# Fitting an antibody to the 8.4 kDa Cro protein

How does an antibody grip a surface where acids, arginines and greasy side chains lie close together? A charge that suits one neighbor may repel the next, and covering a polar group costs it its water. This is the problem the 8.4 kDa Cro protein poses for an antibody Fv. Every structure and binding outcome here is computed, and none is measured.

Target: MTSIAPPLPDASATTIEALIQDCGGVSVVARALKLSRQSVWEWLERGRLPWSELDGRTQYAPVLAGMQRELSLSVDDIRRIGLTI

Starting design: VH: QVQLQESGPGLVKPSETLSLTCTVSGYSISGGGAWGWIRQPPGKGLEWIGSILNFGPTIYNPSLKTRVTISVDTSKNQFSLKLSSVTAADTAVYYCARILSLSEDPEDGDSPAIDIWGQGTMVTVSS VL: QSALTQPPSASGSPGQSVTISCTGTSSDIGGYNYVSWYQQHPGKAPKLMIYEDSKRASGVPDRFSGSKSGNTASLTVSGLQAEDEADYYCSSEAGNALLVFGGGTKLTVL

The predicted pose of the binder on its target:
């Protein structure tokens, strides 16, 4: 609880939901990555990018980094969202 | 053919650091994959210790996190485990492993599996 | 994180079917997380049998099948053979890229 606005988010505070919304929303991101909206929605449910991104078989984070409108997370910051590191 | 082989001392004294190395052959460790350690006490089940992700960070089992370090040496194509302050409870067979999302379909990319296991090495903690 | 619950043992006669359960919670199996299954013969490393709940790993006979409903995954071994006698472990993510295993099931072929 606070009576004032929280600080601007940093990488540790940013959620997948906040990132996807900043990139234009689920439909925009799904189109850009050539994925179904369901797949992007599942990332929101899990709170992180998929294992294919964590094991290096996909490169979604670089695309998302370029789609940010107000955020400026790095590729590595995006990959870390929702992980207990 | 990709193979993983554990190496390190089989006997470690209490309070010391258990240190193991996994050598990867037939595949570049900096290629796709996360790299992990799993252990199995005699007569008991499998316990995931931790993994190092493809882009560098490590994820550890919370019950072990304060005592575990996993690292990679790309020049030797190896990754390692250090477990500090060991007790008899740390006596186990230790396996190194590759973790991948195996599906060819990008829609199924969140399906991690341990597709390659090392043969395992017994580490005994004893005075 | 929570352990996945498996029966400690299961048995069947040659040619019969046996089903091994793996029960978790909504934060692992019951979420959008996939289950994998591993076979371990005595003295050997585990071997991947099933991934993505129901897909067989390369070289695994089609008499091994996996399924999932709610918080419970199942491994069914049909047409039991003597070499199927082994320990079987399920695994899933328990959120935040943390992995967990079930306690293991010793399958005996009578």
């Amino acid at each position: 609880m606070t009576s004032i606005a929280p600080p601007l988010p940093d990488a540790s505070a940013t959620t997948i939901e906040a990132l996807i919304q900043d990139c234009g929303g689920v439909s925009v991101v799904a189109r850009a990555l050539k994925l179904s909206r369901q797949s992007v929605w599942e990332w929101l449910e899990r709170g992180r990018l998929p294992w294919s991104e964590l094991d290096g078989r996909t490169q979604y984070a670089p695309v998302l980094a370029g789609m940010q409108r107000e955020l400026s997370l790095s590729v590595d910051d995006i990959r870390r969202i929702g992980l207990t590191i | 053919q990709v193979q993983l082989q554990e190496s390190g001392p089989g006997l470690v004294k209490p309070s010391e650091t258990l240190s193991l190395t996994c050598t990867v052959s037939g595949y570049s460790i900096s290629g796709g994959g996360a790299w992990g350690w799993i252990r199995q006490p005699p007569g008991k089940g499998l316990e995931w210790i931790g993994s190092i992700l493809n882009f560098g960070p490590t994820i550890y089992n919370p019950s072990l996190k304060t005592r575990v370090t996993i690292s990679v040496d790309t020049s030797k194509n190896q990754f390692s485990l250090k477990l500090s302050s060991v007790t008899a409870a740390d006596t186990a067979v230790y396996y190194c492993a590759r973790i991948l999302s195996l599906s060819e379909d990008p829609e199924d990319g969140d399906s991690p599996a341990i597709d390659i296991w090392g043969q395992g090495t017994m580490v005994t903690v004893s005075s | 994180q929570s352990a996945l619950t498996q029966p400690p043992s299961a048995s069947g006669s040659p040619g019969q079917s046996v089903t091994i359960s793996c029960t978790g919670t909504s934060s692992d199996i019951g979420g959008y997380n996939y289950v994998s299954w591993y076979q371990q013969h005595p003295g050997k490393a585990p071997k991947l049998m099933i991934y993505e709940d129901s897909k067989r790993a390369s070289g695994v006979p089609d008499r091994f099948s996996g399924s999932k409903s709610g918080n419970t995954a199942s491994l069914t071994v049909s047409g039991l053979q003597a070499e199927d006698e082994a320990d079987y472990y399920c695994s899933s993510e328990a959120g935040n890229a943390l992995l967990v295993f079930g306690g293991g099931t010793k399958l005996t072929v009578l």

Numbering runs sequentially along each chain, not by an antibody convention. Each step is compared with the incumbent, the best design so far.

## The heavy-chain center and light-chain edge

What happens with heavy I59M/S101M, two methionines at once?

Prediction: binding is greatly reduced. In CDR-H2, I59 rests on target L83 and I85. In CDR-H3, S101 lies against target W51 and S52, its backbone hydrogen-bonding to D55 and R57. The variant has no reliable docked structure, and neither replacement can be singled out.

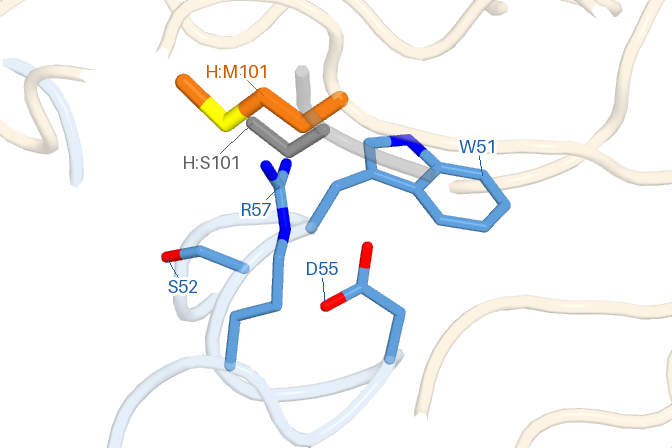
Heavy S101M beside target W51, S52, D55 and R57, with the old side chain gray, the new one orange and target residues blue. The close-ups each come from a single predicted structure, whose polar contacts are dashed; the text counts only contacts that most of the models share.

How does an aromatic ring fare in CDR-H2, with heavy L53Y?

Prediction: affinity is far lower. L53 nestles against target W51 and L54, while the tyrosine variant cannot be placed with confidence. A larger, rigid, hydroxyl-tipped ring probably fits this hydrophobic spot poorly.

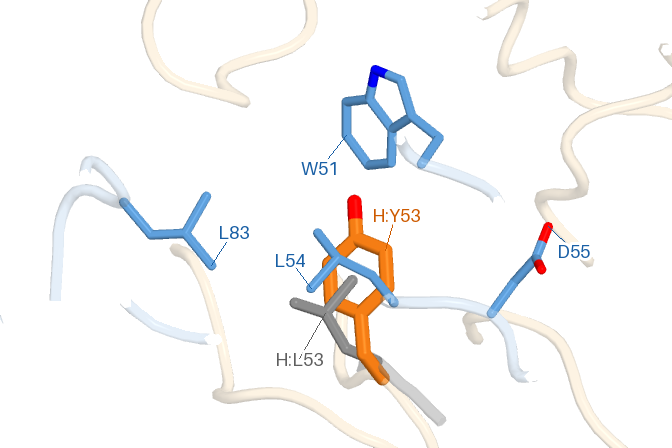
Heavy L53Y with target W51, L54, D55 and L83.

What does an acid do in CDR-L1, with light Y34E?

Prediction: binding is unchanged, and the incumbent stays. Y34 only grazes target R46, and glutamate makes no lasting contact. Hydrogen bonds from heavy G109 to target S52 and light E93 to target W51 disappear without evident cost. A nearby opposite charge does not guarantee a salt bridge.

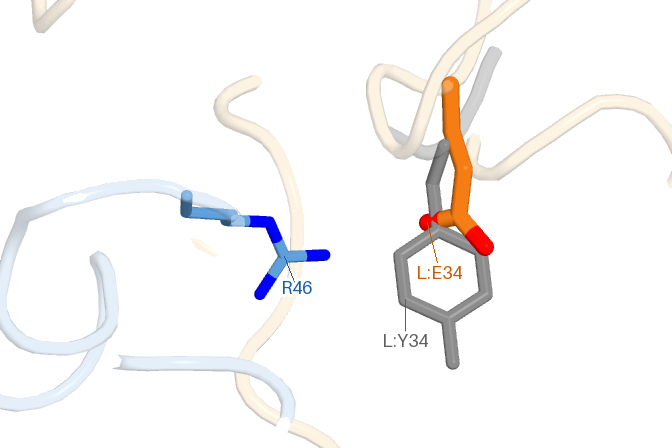
Light Y34E near target R46.

## Around the CDR-H3 loop

What comes of combining heavy E107D with light Y32M?

Prediction: affinity is higher, and both replacements carry forward. The shorter acid keeps its hydrogen bonds to target S36 and S39, gives up packing on L35 and adds a bond from its backbone to S39. Methionine, like tyrosine, lies against target E42, E45 and R46. Aspartate may draw the loop closer, but this step cannot divide the credit.

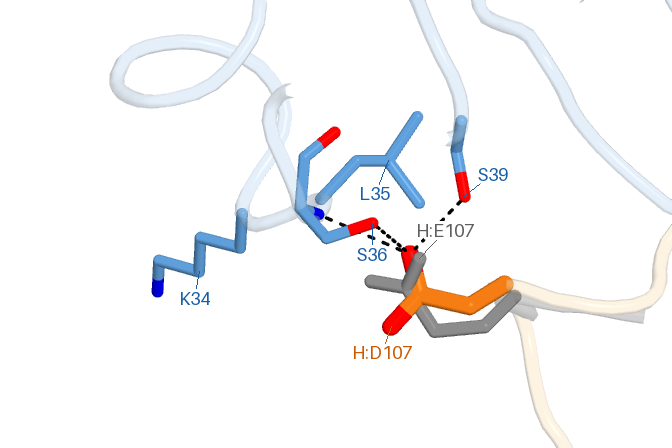
Heavy E107D with target K34, L35, S36 and S39.

How does CDR-H3 take heavy L100N/G109A?

Prediction: the pair is neutral and is not kept. Leucine covers target D55 and R57, whereas asparagine merely brushes D55. Alanine preserves glycine's backbone bond to target S52. Heavy S101 gains a hydrogen bond to target D55, perhaps offsetting the lost packing.

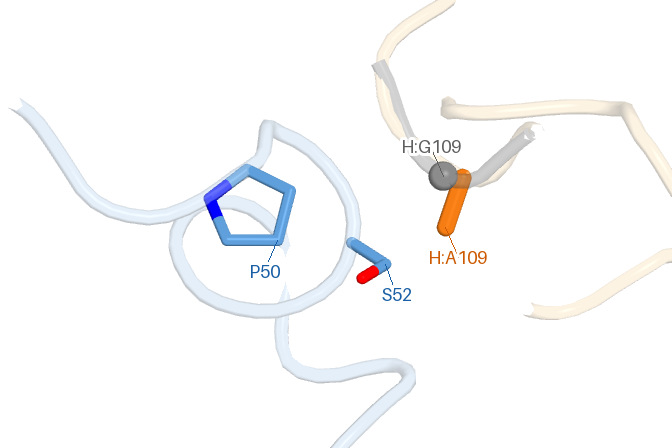
Heavy G109A beside target P50 and S52.

## The target's L54–R57 stretch and the CDR-L1 flank

What follows from stiffening CDR-H1 with heavy G32P?

Prediction: this is expected to be a stronger binder, and it becomes the incumbent. Glycine hardly reaches target D55, but the proline ring settles against G56 and R57. Heavy S101 also gains a hydrogen bond to target D55. Added contact surface and a less mobile loop plausibly both help.

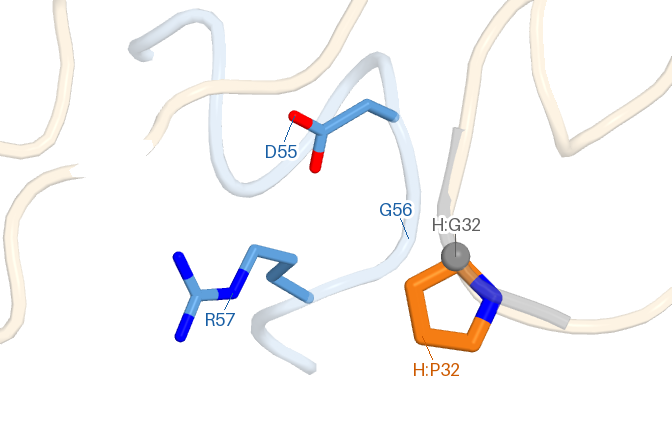
Heavy G32P with target D55, G56 and R57.

What if light M32Y restores the original CDR-L1 residue?

Prediction: binding is unchanged, so methionine stays. Tyrosine keeps the backbone bond to target R46 but lacks methionine's packing on E42, E45 and R46. That packing seems dispensable, which suggests that heavy E107D supplied the earlier gain.

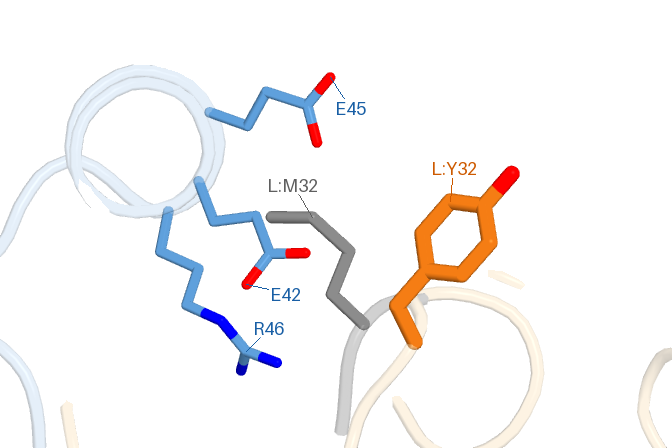
Light M32Y with target E42, E45 and R46.

Does it matter if heavy N54H puts an imidazole in CDR-H2?

Prediction: the replacement is neutral, and asparagine remains. Both residues bond backbone to backbone with target L54 and lie against D55 and G56. Histidine apparently does the same job.

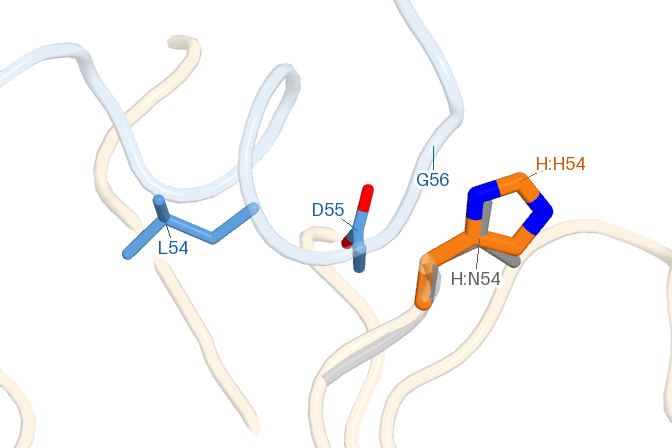
Heavy N54H with target L54, D55 and G56.

What does a negative charge bring to CDR-H3, with heavy L100E?

Prediction: affinity is lower. Leucine touches target D55 and R57, while glutamate touches only R57 and forms no salt bridge. Asparagine, in its paired step, lost more packing without harm, so the likelier trouble is an acid close to target D55.

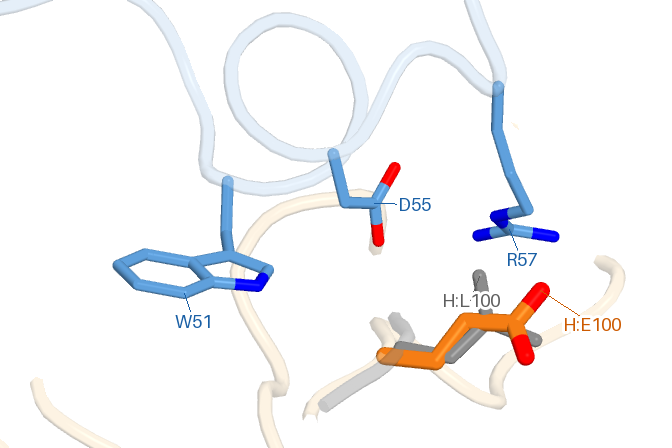
Heavy L100E with target W51, D55 and R57.

## The target's tail and the adjoining loops

What does removing a CDR-L3 side chain do, with light N96G?

Prediction: binding is improved, and glycine joins the incumbent. Asparagine only skims target G82, L83 and T84, whereas glycine's backbone hydrogen-bonds to T84. Heavy K65, in the framework, and heavy N54 gain bonds to the backbones of target I85 and D55, respectively, though heavy P32 and L100 shed some packing. Glycine probably lets the target's tail approach more closely.

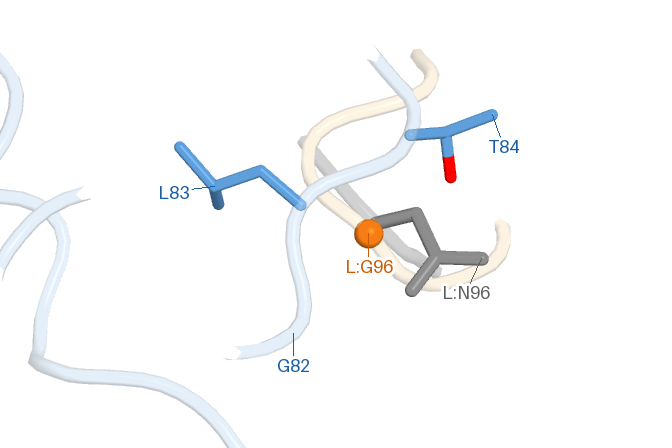
Light N96G with target G82, L83 and T84.

And what of a positive charge in CDR-H1, with heavy G33R?

Prediction: the replacement is strongly deleterious. The backbone bond to target D55 survives, but arginine adds no salt bridge. Heavy N54 and S101 lose their bonds to target D55, and heavy L100 leaves target R57. The long side chain may crowd its neighbors or repel that arginine.

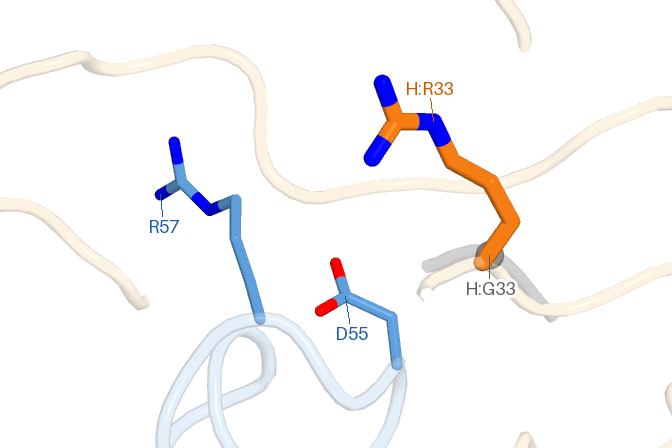
Heavy G33R with target D55 and R57.

How do two rings in CDR-H3 fare, with heavy L100F/G109P?

Prediction: affinity is about the same, and the incumbent stands. Phenylalanine meets target R57 as leucine does, and proline adds packing on target S52 and R57. However, heavy S103 and D107 lose backbone bonds to target R57 and S39, respectively, and heavy D108 nears the like-charged target E42. Gains and losses may cancel.

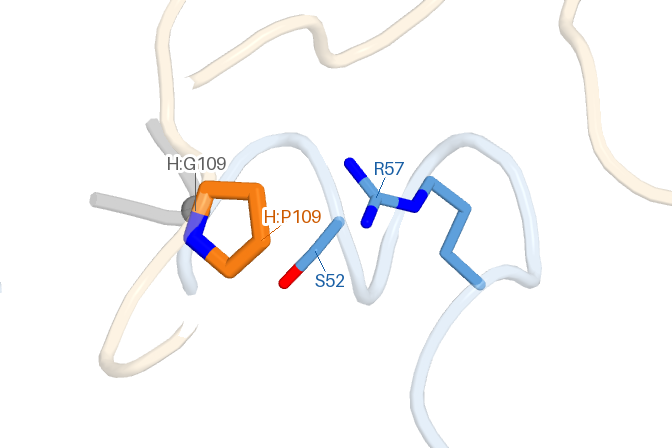
Heavy G109P beside target S52 and R57.

What results from heavy A34W/D107N, which enlarges CDR-H1 and removes a CDR-H3 charge?

Prediction: this is expected to be a much weaker binder. Alanine scarcely touches the target. Tryptophan presses on target W51, L54 and D55, but heavy L53 loses its packing and heavy N54 its bond to target L54. Meanwhile, N107 only rests on target L35, without aspartate's bonds to S36 and S39. Either disruption could be responsible.

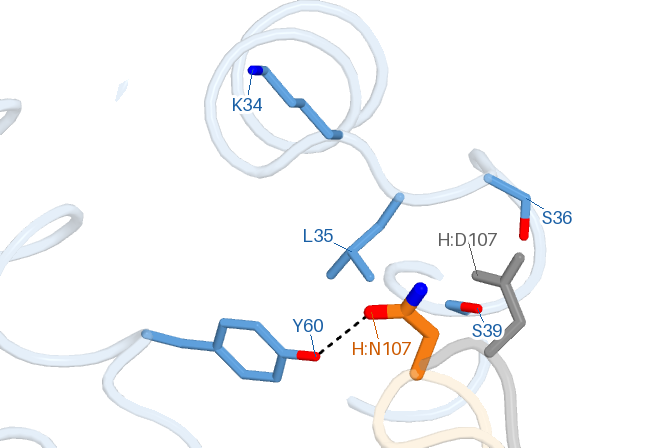
Heavy D107N with target K34, L35, S36, S39 and Y60.

Where does heavy I59K, a lysine in CDR-H2, leave the design?

Prediction: binding is sharply reduced. Isoleucine sits on target I85, while lysine finds no stable partner. Light G96 also loses its backbone pairing with target T84. A flexible, charged side chain likely makes a poor seat for this greasy tail.

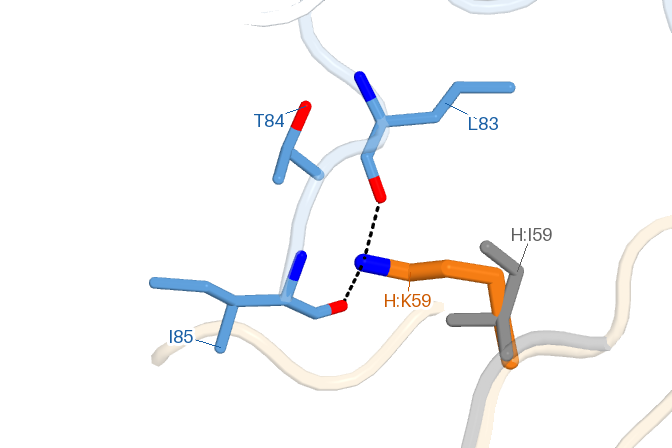
Heavy I59K with target L83, T84 and I85.

What about a longer polar side chain in CDR-H3, with heavy S101Q?

Prediction: affinity is much lower. Glutamine keeps the packing on target W51 and S52 and the backbone bonds, but loses serine's side-chain bond to D55. Bonds from heavy N54, light E93 and light G96 go too. Length may be the problem, which would also fit the earlier methionine pair.

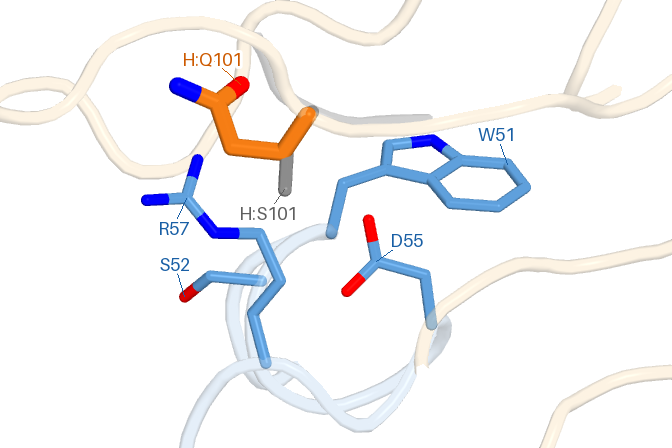
Heavy S101Q with target W51, S52, D55 and R57.

## What the target wants

The best design carries heavy G32P/E107D and light Y32M/N96G. Its predicted affinity is far higher than the start's, and its interface is modelled with confidence.

Final design: VH: QVQLQESGPGLVKPSETLSLTCTVSGYSISGPGAWGWIRQPPGKGLEWIGSILNFGPTIYNPSLKTRVTISVDTSKNQFSLKLSSVTAADTAVYYCARILSLSEDPDDGDSPAIDIWGQGTMVTVSS VL: QSALTQPPSASGSPGQSVTISCTGTSSDIGGMNYVSWYQQHPGKAPKLMIYEDSKRASGVPDRFSGSKSGNTASLTVSGLQAEDEADYYCSSEAGGALLVFGGGTKLTVL

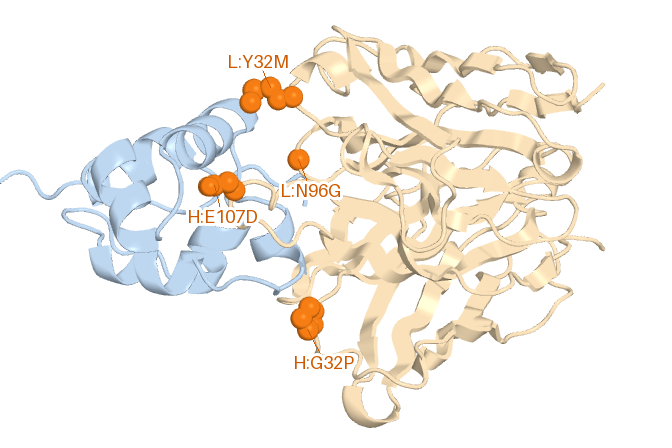
The whole final complex, with the target pale blue, the binder pale orange and side chains that differ from the start as orange spheres.

The predictions favor aliphatic side chains on the hydrophobic patches: heavy L53 on target W51 and L54, and heavy I59 on target I85. Around target D55–R57, they favor compact heavy P32, G33 and S101. Light G96 allows backbone pairing with target T84, and heavy D107 suits target S36 and S39. Heavy D110 forms salt bridges with target R46 and R48, and light E93 with R48, though neither binder residue is varied.

Light 32 and 34 and heavy 54 and 109 appear tolerant, as does heavy 100 with uncharged residues. The predictions argue against bulk at heavy 33, 53 and 101, lysine at heavy 59 and an acid at heavy 100. Close backbone fit appears to serve this target better than added charge.